Fitting a nanobody to a helical surface of eIF3 subunit K

A protein surface that mixes nonpolar and charged side chains sets a binder two tasks. It must cover the nonpolar groups closely enough to displace water, and it must leave each charge either solvated or paired. The site considered here is such a surface, a largely helical patch on the eukaryotic translation initiation factor 3 subunit K-like protein of Teleopsis dalmanni. The binder is a nanobody. All structures and effects on binding are computed, not measured.

The target sequence is: MAKLEVFKAKTTAVANIKDIINSIEKYNPANKAALEEYVQSQSADESYDLEAYLSLLQLYKFYPKMVNNDISYMILLKCLSQIQRADFSIAKALLLPQQLNDLTVKVIFHMSEYLESADFPAFWKLAYEIPAMFVNVKGFFDAIRRHICVLVGLTFKKINKSTLNLLLGNIDDAELIIWIKKNNWKLVDNMVEMNAATQNENEVVLNDIGLDDVITLLTHIE

The starting nanobody is: QVQLVESGGGLVQAGGSLRLSCAASGYTSNIFSMGWFRQAPGKEREGVAAMYFFFGLTLYADSVKGRFTISRDKGKNTVYLQMDSLKPEDTATYYCAAKIPTDGFRFKIQWGQGTQVTVSS

Here is the predicted structure of the unmutated complex.
């Protein structure tokens, strides 16, 4: 009983975050450190909470002297890992002018331009020059590869194995075969054949919103 | 343009310590990371330590890990290499280096002039 009472505050930290972001307390600068710790934990375990990320970016906007650049980089990379969503564009719009001048932010923006234009070989070339940028965002490259596989499956009936690997970042052959199997694609000689016969139109609409879908939605919202 | 000026080299006995510094000037907002390389006579230049200006990330060559520490002044583009427990095989010319983006976000290395470190047995 005494142990439970003494440790009560420690066990409610995650619950407090949801209470903060769902209330006026998201504008209270006293919550900065708690929100930053939450972002760090989510980057380390691949969890995702856009509302928390946007709340923290808005807090920096109200209190520019409180900006934490490393946390801002984590938020941008987390949002970029979900490239099929509009999340990155929303986060980008919340940045302060001083953050837009930051060199690391500019590099992240340049990576986003390659991903948004589907220039995946250029994305990998830039990302592989700076692998240290991704050490604190677990699963970033795998998320990008999942997105590429969705686009490839929607775009092609078959693709050369070497071309697929170029799009996936020139991974070793064993890893490439794992990705092919994950997508239920067939490897015949040097050609990868996509599984067009199993497309579930409802599942595609629910789970696989592409860049064209995002662009279409954004143009209607204006 | 970025300019790099090293200082702090010299002669030291084995087991001793030295602290190198590298001051960057010019377009220092364009520096992505800074670090130290070394070159012994007749050998290729090798990386020693690097510091990225995000996430507090540092990298060390295995041969110096635990003996050398790279650090940075807050708000300044000066990096330091604290070299402890020096060995004769650490004798080399030490070069400061900065990683700078070029057009198209390719990166180049800007080099300093180098400073000599000599470790006597």
């Amino acid at each position: 009983m005494a142990k439970l009472e003494v440790f009560k505050a420690k066990t409610t930290a995650v619950a407090n975050i949801k209470d903060i972001i769902n209330s006026i307390e998201k504008y209270n600068p006293a919550n900065k450190a708690a929100l930053e710790e939450y972002v760090q934990s989510q980057s380390a375990d691949e969890s995702y909470d856009l509302e928390a990320y946007l709340s923290l970016l808005q807090l920096y906007k109200f209190y520019p002297k409180m900006v934490n650049n490393d946390i801002s980089y984590m938020i941008l990379l987390k949002c970029l890992s979900q490239i099929q969503r509009a999340d990155f564009s929303i986060a980008k719009a919340l940045l302060l002018p001083q953050q837009l001048n930051d060199l690391t932010v500019k590099v992240i923006f340049h990576m986003s331009e390659y991903l948004e234009s589907a220039d995946f070989p250029a994305f990998w070339k830039l990302a592989y020059e700076i692998p240290a940028m991704f050490v604190n965002v677990k699963g970033f490259f795998d998320a990008i590869r999942r997105h590429i596989c969705v686009l490839v499956g929607l775009t092609f009936k078959k693709i050369n194995k070497s071309t697929l690997n170029l799009l996936l970042g020139n991974i070793d052959d064993a890893e490439l075969i794992i990705w092919i199997k994950k997508n239920n694609w067939k490897l015949v000689d040097n050609m990868v054949e996509m599984n067009a016969a199993t497309q579930n139109e409802n599942e595609v609409v629910l789970n696989d919103i592409g860049l064209d879908d995002v662009i279409t939605l954004l143009t209607h919202i204006e | 343009q970025v300019q790099l000026v090293e200082s702090g080299g010299g002669l030291v006995q084995a087991g001793g310590s030295l602290r190198l510094s590298c001051a960057a000037s010019g377009y220092t907002s364009n520096i992505f990371s800074m670090g130290w390389f070394r070159q012994a006579p007749g050998k290729e230049r090798e990386g020693v330590a690097a510091m990225y200006f995000f996430f507090g990330l540092t990298l060390y060559a295995d041969s110096v890990k635990g003996r050398f520490t790279i650090s940075r002044d807050k708000g300044k583009n000066t990096v330091y290499l604290q070299m402890d427990s020096l060995k004769p095989e650490d004798t080399a010319t030490y070069y400061c280096a900065a990683k700078i983006p070029t057009d198209g976000f390719r990166f180049k290395i800007q080099w300093g002039q180098g400073t000599q470190v000599t470790v006597s047995s």

Numbering runs sequentially along each chain and follows no antibody scheme. At the outset, the nanobody's CDR2 lies against target residues Asp70, Tyr73, Met74, Ala132, Met133 and Val135. CDR1 meets the target's Leu103, Val107, Ile130 and Met133, while CDR3 reaches from its Lys106 and His110 to its Glu129. Each mutant is made from the current lead, initially the starting nanobody, and is compared with it.

F55M replaces a CDR2 phenylalanine that rests on target Asp70, Tyr73, Met74 and Met133 and forms a backbone hydrogen bond to Asp70. The mutant ranks far worse and is set aside. No reliable bound arrangement emerges, so its contacts cannot be read. Methionine is also nonpolar, which suggests that a flexible chain cannot stand in for a broad, flat ring here.

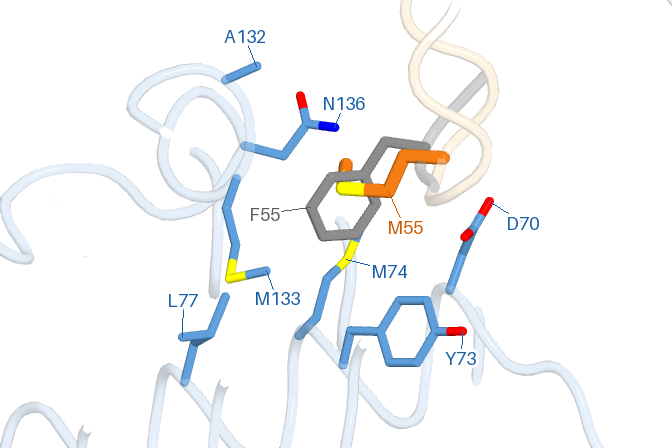
F55M is laid onto the lead's pose near target Asp70, Tyr73, Met74 and Met133, with the old side chain gray, the new one orange and target residues blue. Throughout, dashed lines are the polar contacts of just the one model drawn; some don't hold up in repeat predictions, and the text doesn't count them.

F32W/P101K alters two loops. In CDR1, Phe32 touches target Leu103, Val107, Ile130 and Met133, and in CDR3, Pro101 also touches Leu103. The pair is expected to reduce affinity sharply, and the lead stands. The model cannot place this mutant with confidence. A larger ring may crowd the site, or lysine may bring a charge too near nonpolar surface, but the two effects cannot be separated.

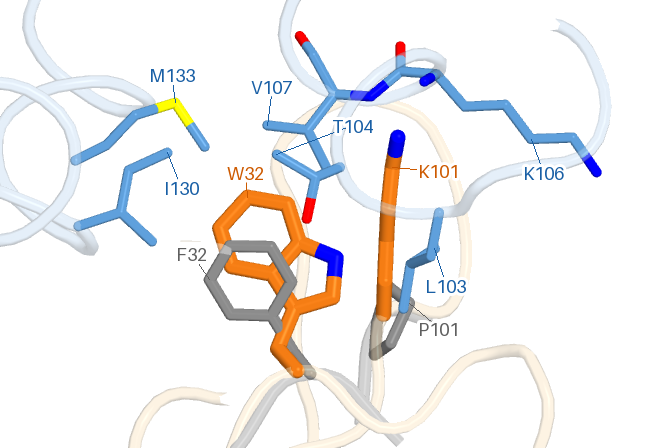
F32W/P101K is overlaid on the lead's pose, with target Leu103, Val107, Ile130 and Met133.

F53N changes a CDR2 phenylalanine that has no steady contact with the target. This mutant ranks better and becomes the current lead. The new Asn53 only grazes target Tyr73, too little to explain the gain. One possibility is that a small polar residue suits the loop better than an unengaged ring does.

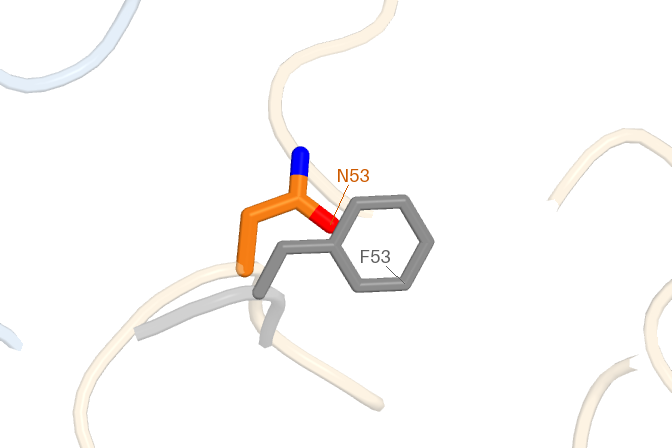
F53N is shown with no target residue close enough to be drawn.

F105Q/R106Q places two amides in CDR3. Phe105 lies on target Lys106, Val107 and His110, while Arg106 sits against the like-charged target Lys125. The mutant ranks worse and is not kept. Gln105 touches target His110 and Tyr114, and Gln106 stays against Lys125. Elsewhere, binder Phe32 gains target Thr104, and binder Lys99 forms a salt bridge with target Glu129. Lost nonpolar contact may outweigh any relief from charge repulsion, although neither change is tested alone.

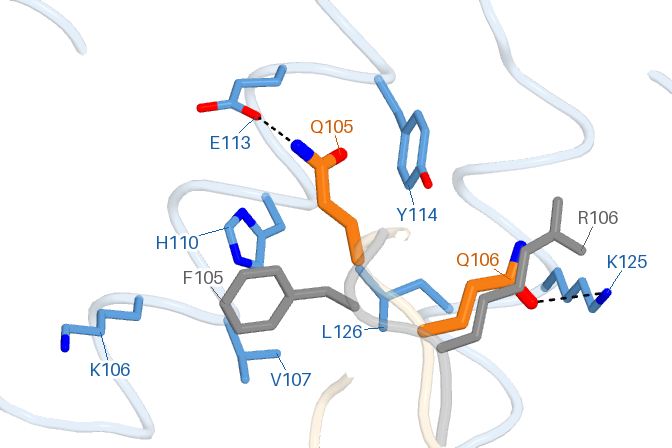
F105Q/R106Q appears with target Lys106, Val107, H​is110, Tyr114 and Lys125.

F55K puts a cation in place of the ring that, in this lead, touches target Asp70, Tyr73, Met74, Met133 and Asn136. A large loss of affinity is predicted, so Phe55 stays. The mutant has no dependable pose. Lysine could in principle pair with Asp70, but that prospect apparently does not make up for the ring's coverage of the surrounding residues.

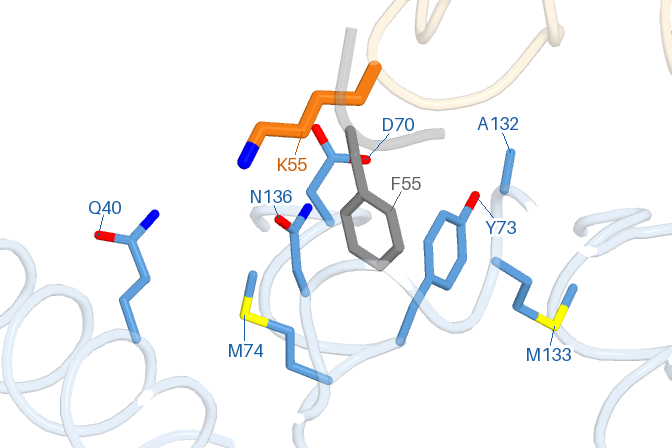
F55K is shown among target Asp70, Tyr73, Met74, Met133 and Asn136.

F55V/L59N shortens the same side chain and also replaces binder Leu59, which just brushes target Ala132. This combination ranks far worse and is dropped. Its binding geometry is uncertain. Valine is probably too short to span the surface under Phe55, though a contribution from Asn59 cannot be excluded.

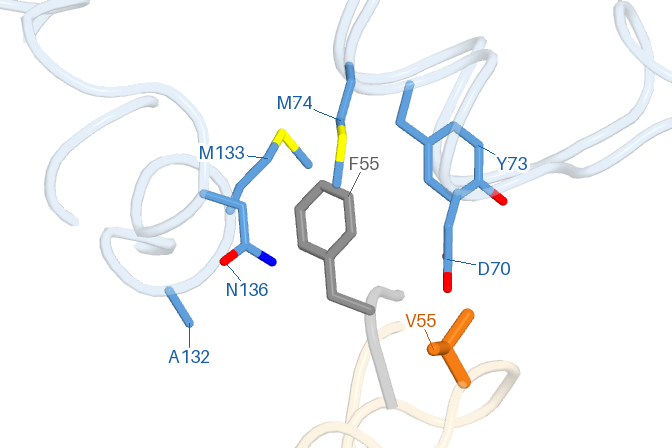
F55V is laid onto the lead's pose beside target Asp70, Tyr73, Met74 and Met133.

I31D introduces a carboxylate in CDR1, where Ile31 makes only glancing contact with target Leu103. The change is expected to reduce affinity greatly, and isoleucine is retained. No trustworthy pose results, and so light an original contact does not account for the loss. The cost of desolvating a charge beside leucine, or a disturbance of the loop itself, could be responsible.

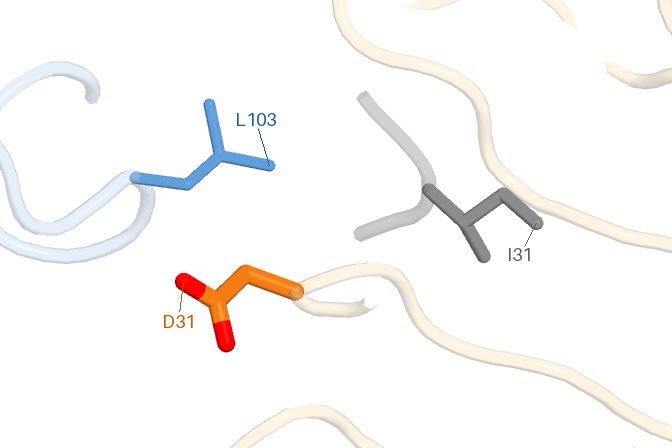
I31D is superimposed on the lead's pose next to target Leu103.

P101M exchanges the CDR3 proline on target Leu103 for a longer, flexible side chain. It is expected to enhance affinity, and the current lead now carries F53N/P101M. Met101 still touches Leu103. Around it, binder Phe32 gains target Thr104, binder Phe54 gains target Ile130, and binder Lys99 forms a salt bridge with target Glu129. The charge of binder Arg106 is no longer close to target Lys125. These scattered shifts suggest that replacing proline lets the loops settle differently while preserving a nonpolar contact.

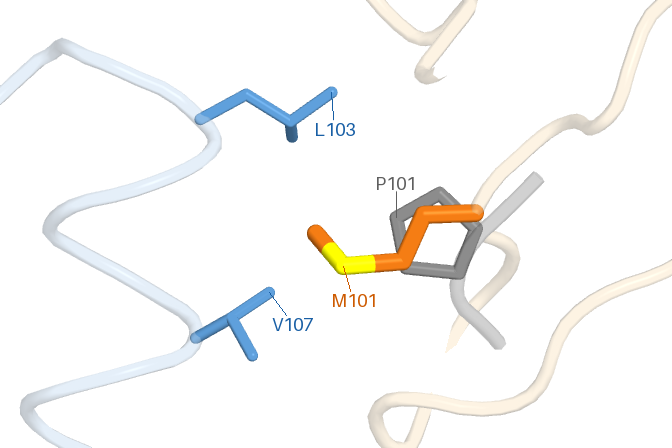
P101M is shown with target Leu103 and Val107.

N53Q/F55N lengthens binder Asn53, which now has no steady target contact, and substitutes an amide for the Phe55 ring on target Asp70, Tyr73, Met74, Met133 and Asn136. The mutant ranks far worse, leaving the lead as it is. Gln53 remains unengaged, while Asn55 only skims target Asp70 and Ala132 and lacks the backbone hydrogen bond. The lost contacts point toward position 55, without proving that Gln53 is harmless.

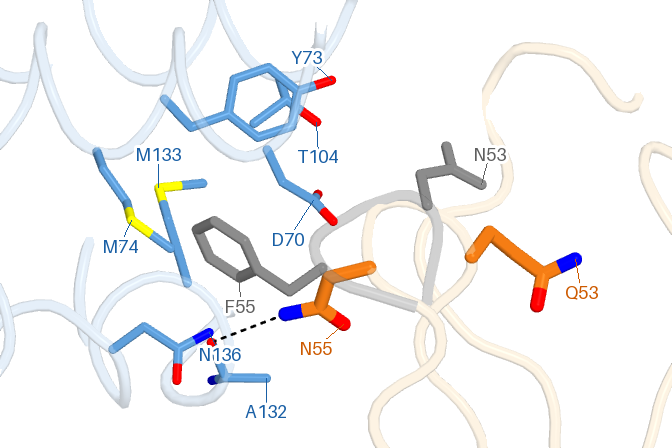
N53Q/F55N appears with target Asp70, Tyr73, Met74, Ala132 and Met133.

F105M removes the CDR3 ring that covers target Lys106, Val107 and His110. Affinity is expected to fall, and Phe105 is kept. Met105 touches the same three residues, so the identity of its partners does not explain the result. A rigid aromatic face may fit against histidine and the hydrocarbon part of lysine better than a thioether chain does.

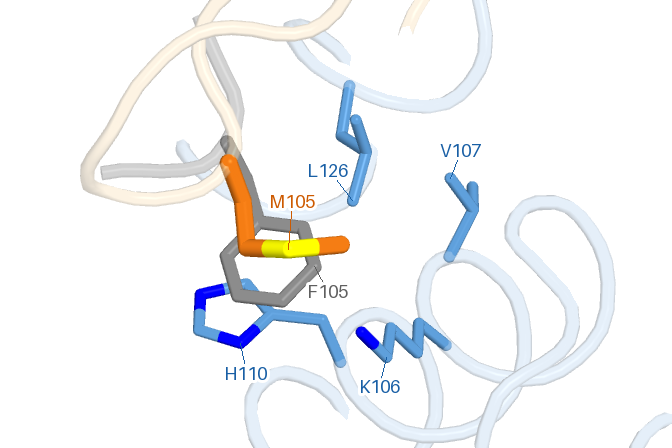
F105M is shown against target Lys106, Val107, His110 and Leu126.

F55K/M101L combines lysine in place of the ring on target Asp70, Tyr73, Met74, Met133 and Asn136 with leucine in place of the methionine on target Leu103. It ranks far worse and is not carried forward. Lys55 keeps the backbone hydrogen bond but touches only Asp70, and Leu101 moves to target Val107. Binder Phe32 loses Val107, and binder Phe54 loses target Ile130. Given the earlier result for F55K alone, lysine is the likelier cause.

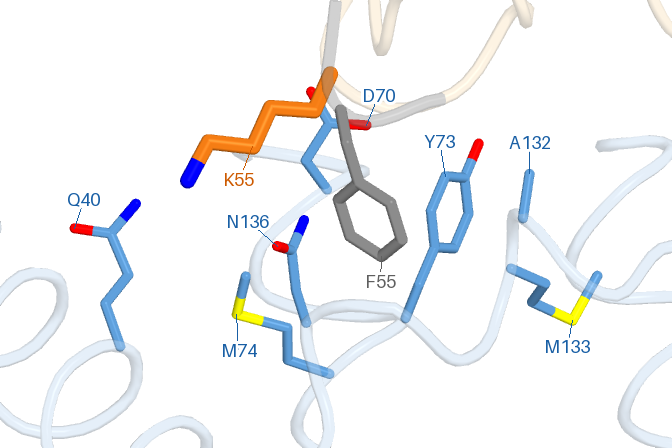
The F55K change of this pair is shown with target Asp70, Tyr73, Met74 and Met133.

M101L alone replaces the methionine on target Leu103 with a branched side chain. The ranking is essentially unchanged, and the lead keeps Met101. Leu101 again touches target Val107. Binder Phe107 gains a backbone hydrogen bond to target Glu129, while the three contacts that arrived with P101M disappear and binder Arg106 again approaches the charge of target Lys125. Either nonpolar chain seems acceptable at position 101, which supports attributing the preceding loss to Lys55.

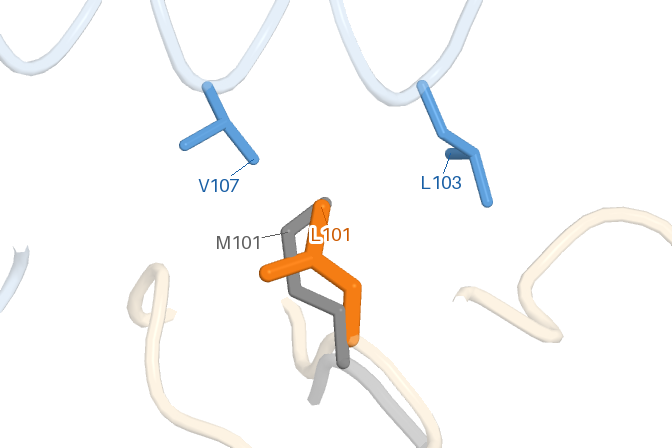
M101L is shown beside target Leu103 and Val107.

F32I/M101L repeats that change at the Leu103 contact and also trims binder Phe32, which touches target Leu103, Thr104, Val107, Ile130 and Met133. The mutant ranks better, and both changes enter the current lead. Ile32 touches only Leu103, while Leu101 spans Leu103 and Val107. Binder Tyr52 gains Ile130 and binder Phe54 gains Thr104. In exchange, binder Phe55 loses Met133, binder Phe105 loses Val107, the Lys99 salt bridge opens, and binder Arg106 lies near the charge of target Lys125. Since M101L alone is neutral, F32I appears to supply the gain, at least alongside leucine. The smaller residue may leave its neighbors room to fit the nonpolar patch.

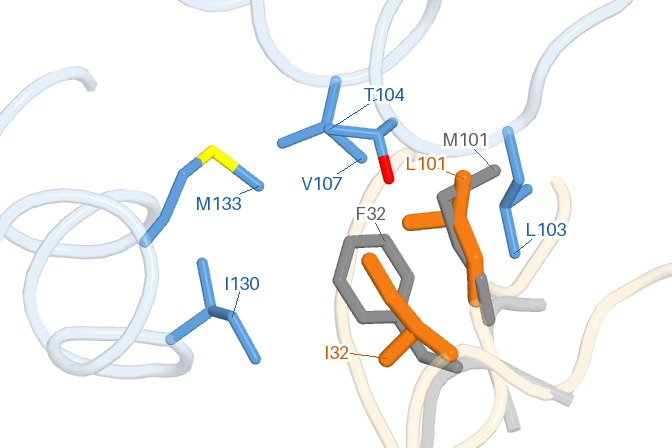
F32I/M101L appears with target Leu103, Thr104, Val107, Ile130 and Met133.

Y52F/F55L removes the hydroxyl from binder Tyr52, which lies on target Ile130 and Ala132, and the ring from Phe55, now on target Asp70, Tyr73, Met74 and Asn136. The pair is expected to reduce affinity severely and is discarded. Phe52 retains only Ala132, and Leu55 only Asp70, with its backbone hydrogen bond. Binder Leu101 loses target Val107 as Phe105 regains it. Binder Arg106 loses its contact with target Lys125 and its salt bridge to target Glu129, which pairs with binder Lys99 instead. Poor coverage by Leu55 would fit the other results at that position, but the role of the hydroxyl remains unresolved.

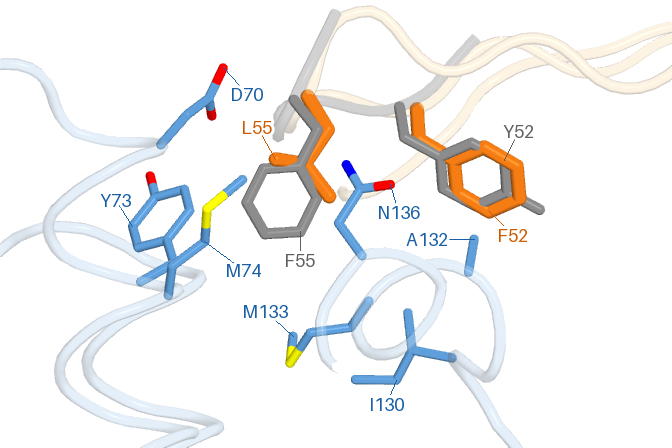
Y52F/F55L is shown with target Asp70, Tyr73, Met74, Ile130 and Ala132.

F55N, now on its own, puts a small amide where the ring meets target Asp70, Tyr73, Met74 and Asn136. It ranks far worse, and the lead is unchanged. Asn55 gives up those contacts for a hydrogen bond to the backbone of target Ala132, and the CDR3 contacts shift as in the preceding mutant. One polar bond seems a poor trade for a broad area of contact.

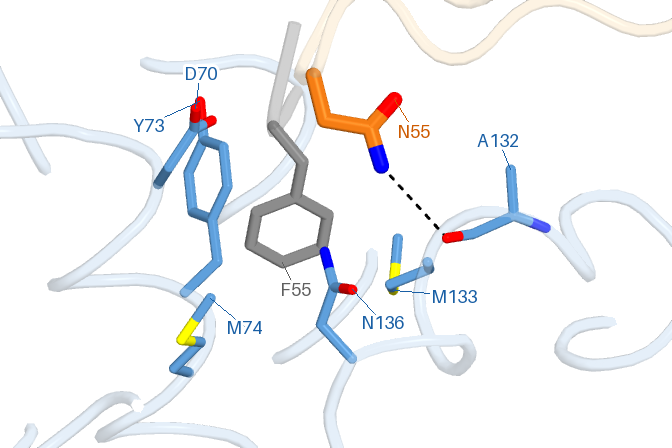
F55N is shown near target Asp70, Tyr73, Met74, Ala132 and Asn136.

F55Y adds a hydroxyl to the ring on those same four target residues. Predicted affinity stays about level, so the lead retains phenylalanine. Tyr55 preserves all four contacts and the backbone hydrogen bond to Asp70. It also reaches target Met133 and Val135 and hydrogen-bonds to the Met133 backbone, while binder Phe54 loses target Thr104 and binder Leu57 loses Val135. The shared aromatic ring is probably what matters, with the added contacts offset by these losses or by desolvation of the hydroxyl.

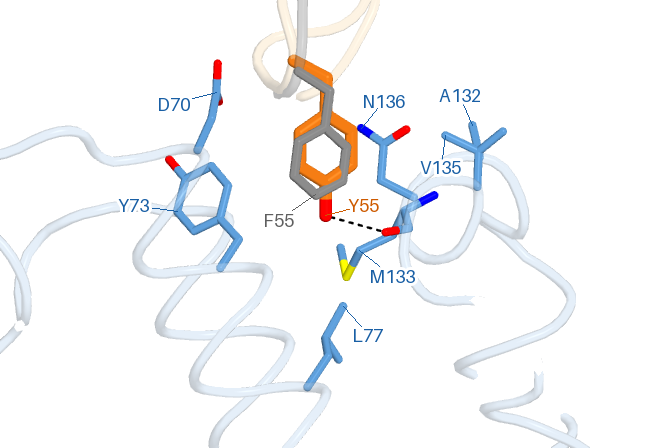
F55Y appears with target Asp70, Tyr73, Met133, Val135 and Asn136.

F54L/L101I changes binder Phe54, which bridges target Tyr73, Thr104, Ile130, Ala132 and Met133, and binder Leu101, which lies on target Leu103 and Val107. The mutant ranks far worse and is not adopted. Leu54 keeps only Tyr73 and Ala132, and Ile101 only Leu103. Binder Tyr52 loses Ile130, and binder Arg106 loses its contact with target Lys125 and its salt bridge to Glu129. Contacts regained by binder Phe55, Lys99 and Phe105 do not compensate. Leucine may be too small to bridge three stretches of the target, although the altered branching at position 101 could also contribute.

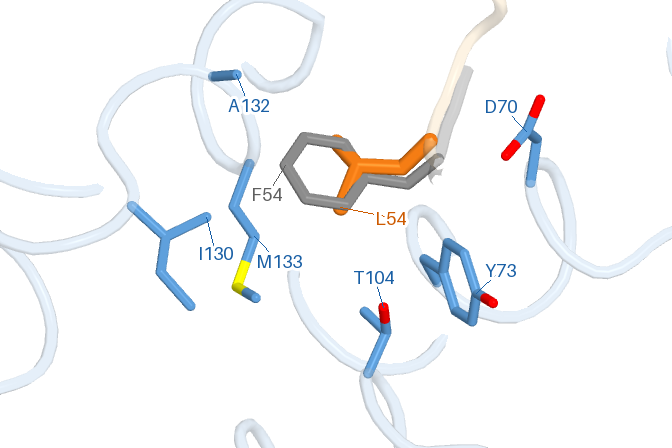
F54L is shown among target Tyr73, Thr104, Ile130, Ala132 and Met133.

The best design of the series carries F32I/F53N/P101L relative to the start. It ranks far better than the starting nanobody, and its interface is predicted with confidence.

Its sequence is: QVQLVESGGGLVQAGGSLRLSCAASGYTSNIISMGWFRQAPGKEREGVAAMYNFFGLTLYADSVKGRFTISRDKGKNTVYLQMDSLKPEDTATYYCAAKILTDGFRFKIQWGQGTQVTVSS

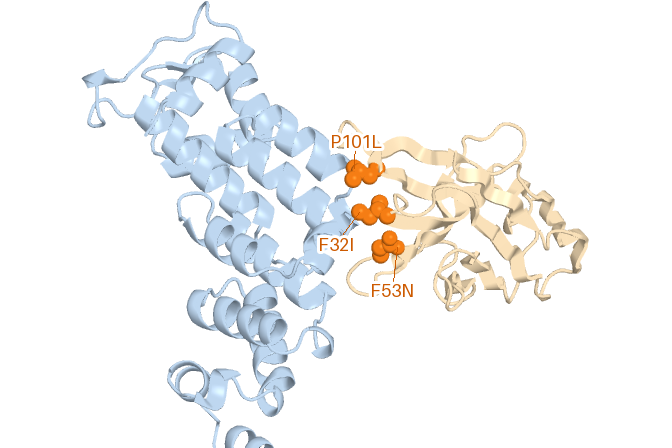
The whole final complex shows the target in pale blue and the binder in pale orange, with side chains that differ from the start as orange spheres.

The predictions favor a binder that presents aromatic rings from CDR2. The clearest preference is for phenylalanine or tyrosine at position 55, covering target Asp70, Tyr73, Met74 and Asn136 and making a backbone hydrogen bond to Asp70. Every mutant with a nonaromatic residue there ranks far worse, even when that bond survives. Binder Phe54 and Tyr52 extend the cover over target Ile130 and Ala132, though the evidence for keeping them comes only from paired changes. Position 53 does better with asparagine than with another phenylalanine.

Around target Leu103 and Val107, the models prefer moderately sized nonpolar side chains: isoleucine at binder positions 31 and 32, and leucine or methionine at 101. Binder position 105 favors phenylalanine against target Lys106 and His110. Binder Lys99, Arg106 and Phe107 supply polar bonds to target Glu129, but a Lys99 salt bridge appears in better and worse mutants alike and is a poor guide. The predictions argue against removing the rings at 55 and 105, against aspartate at 31, and against combining tryptophan at 32 with lysine at 101.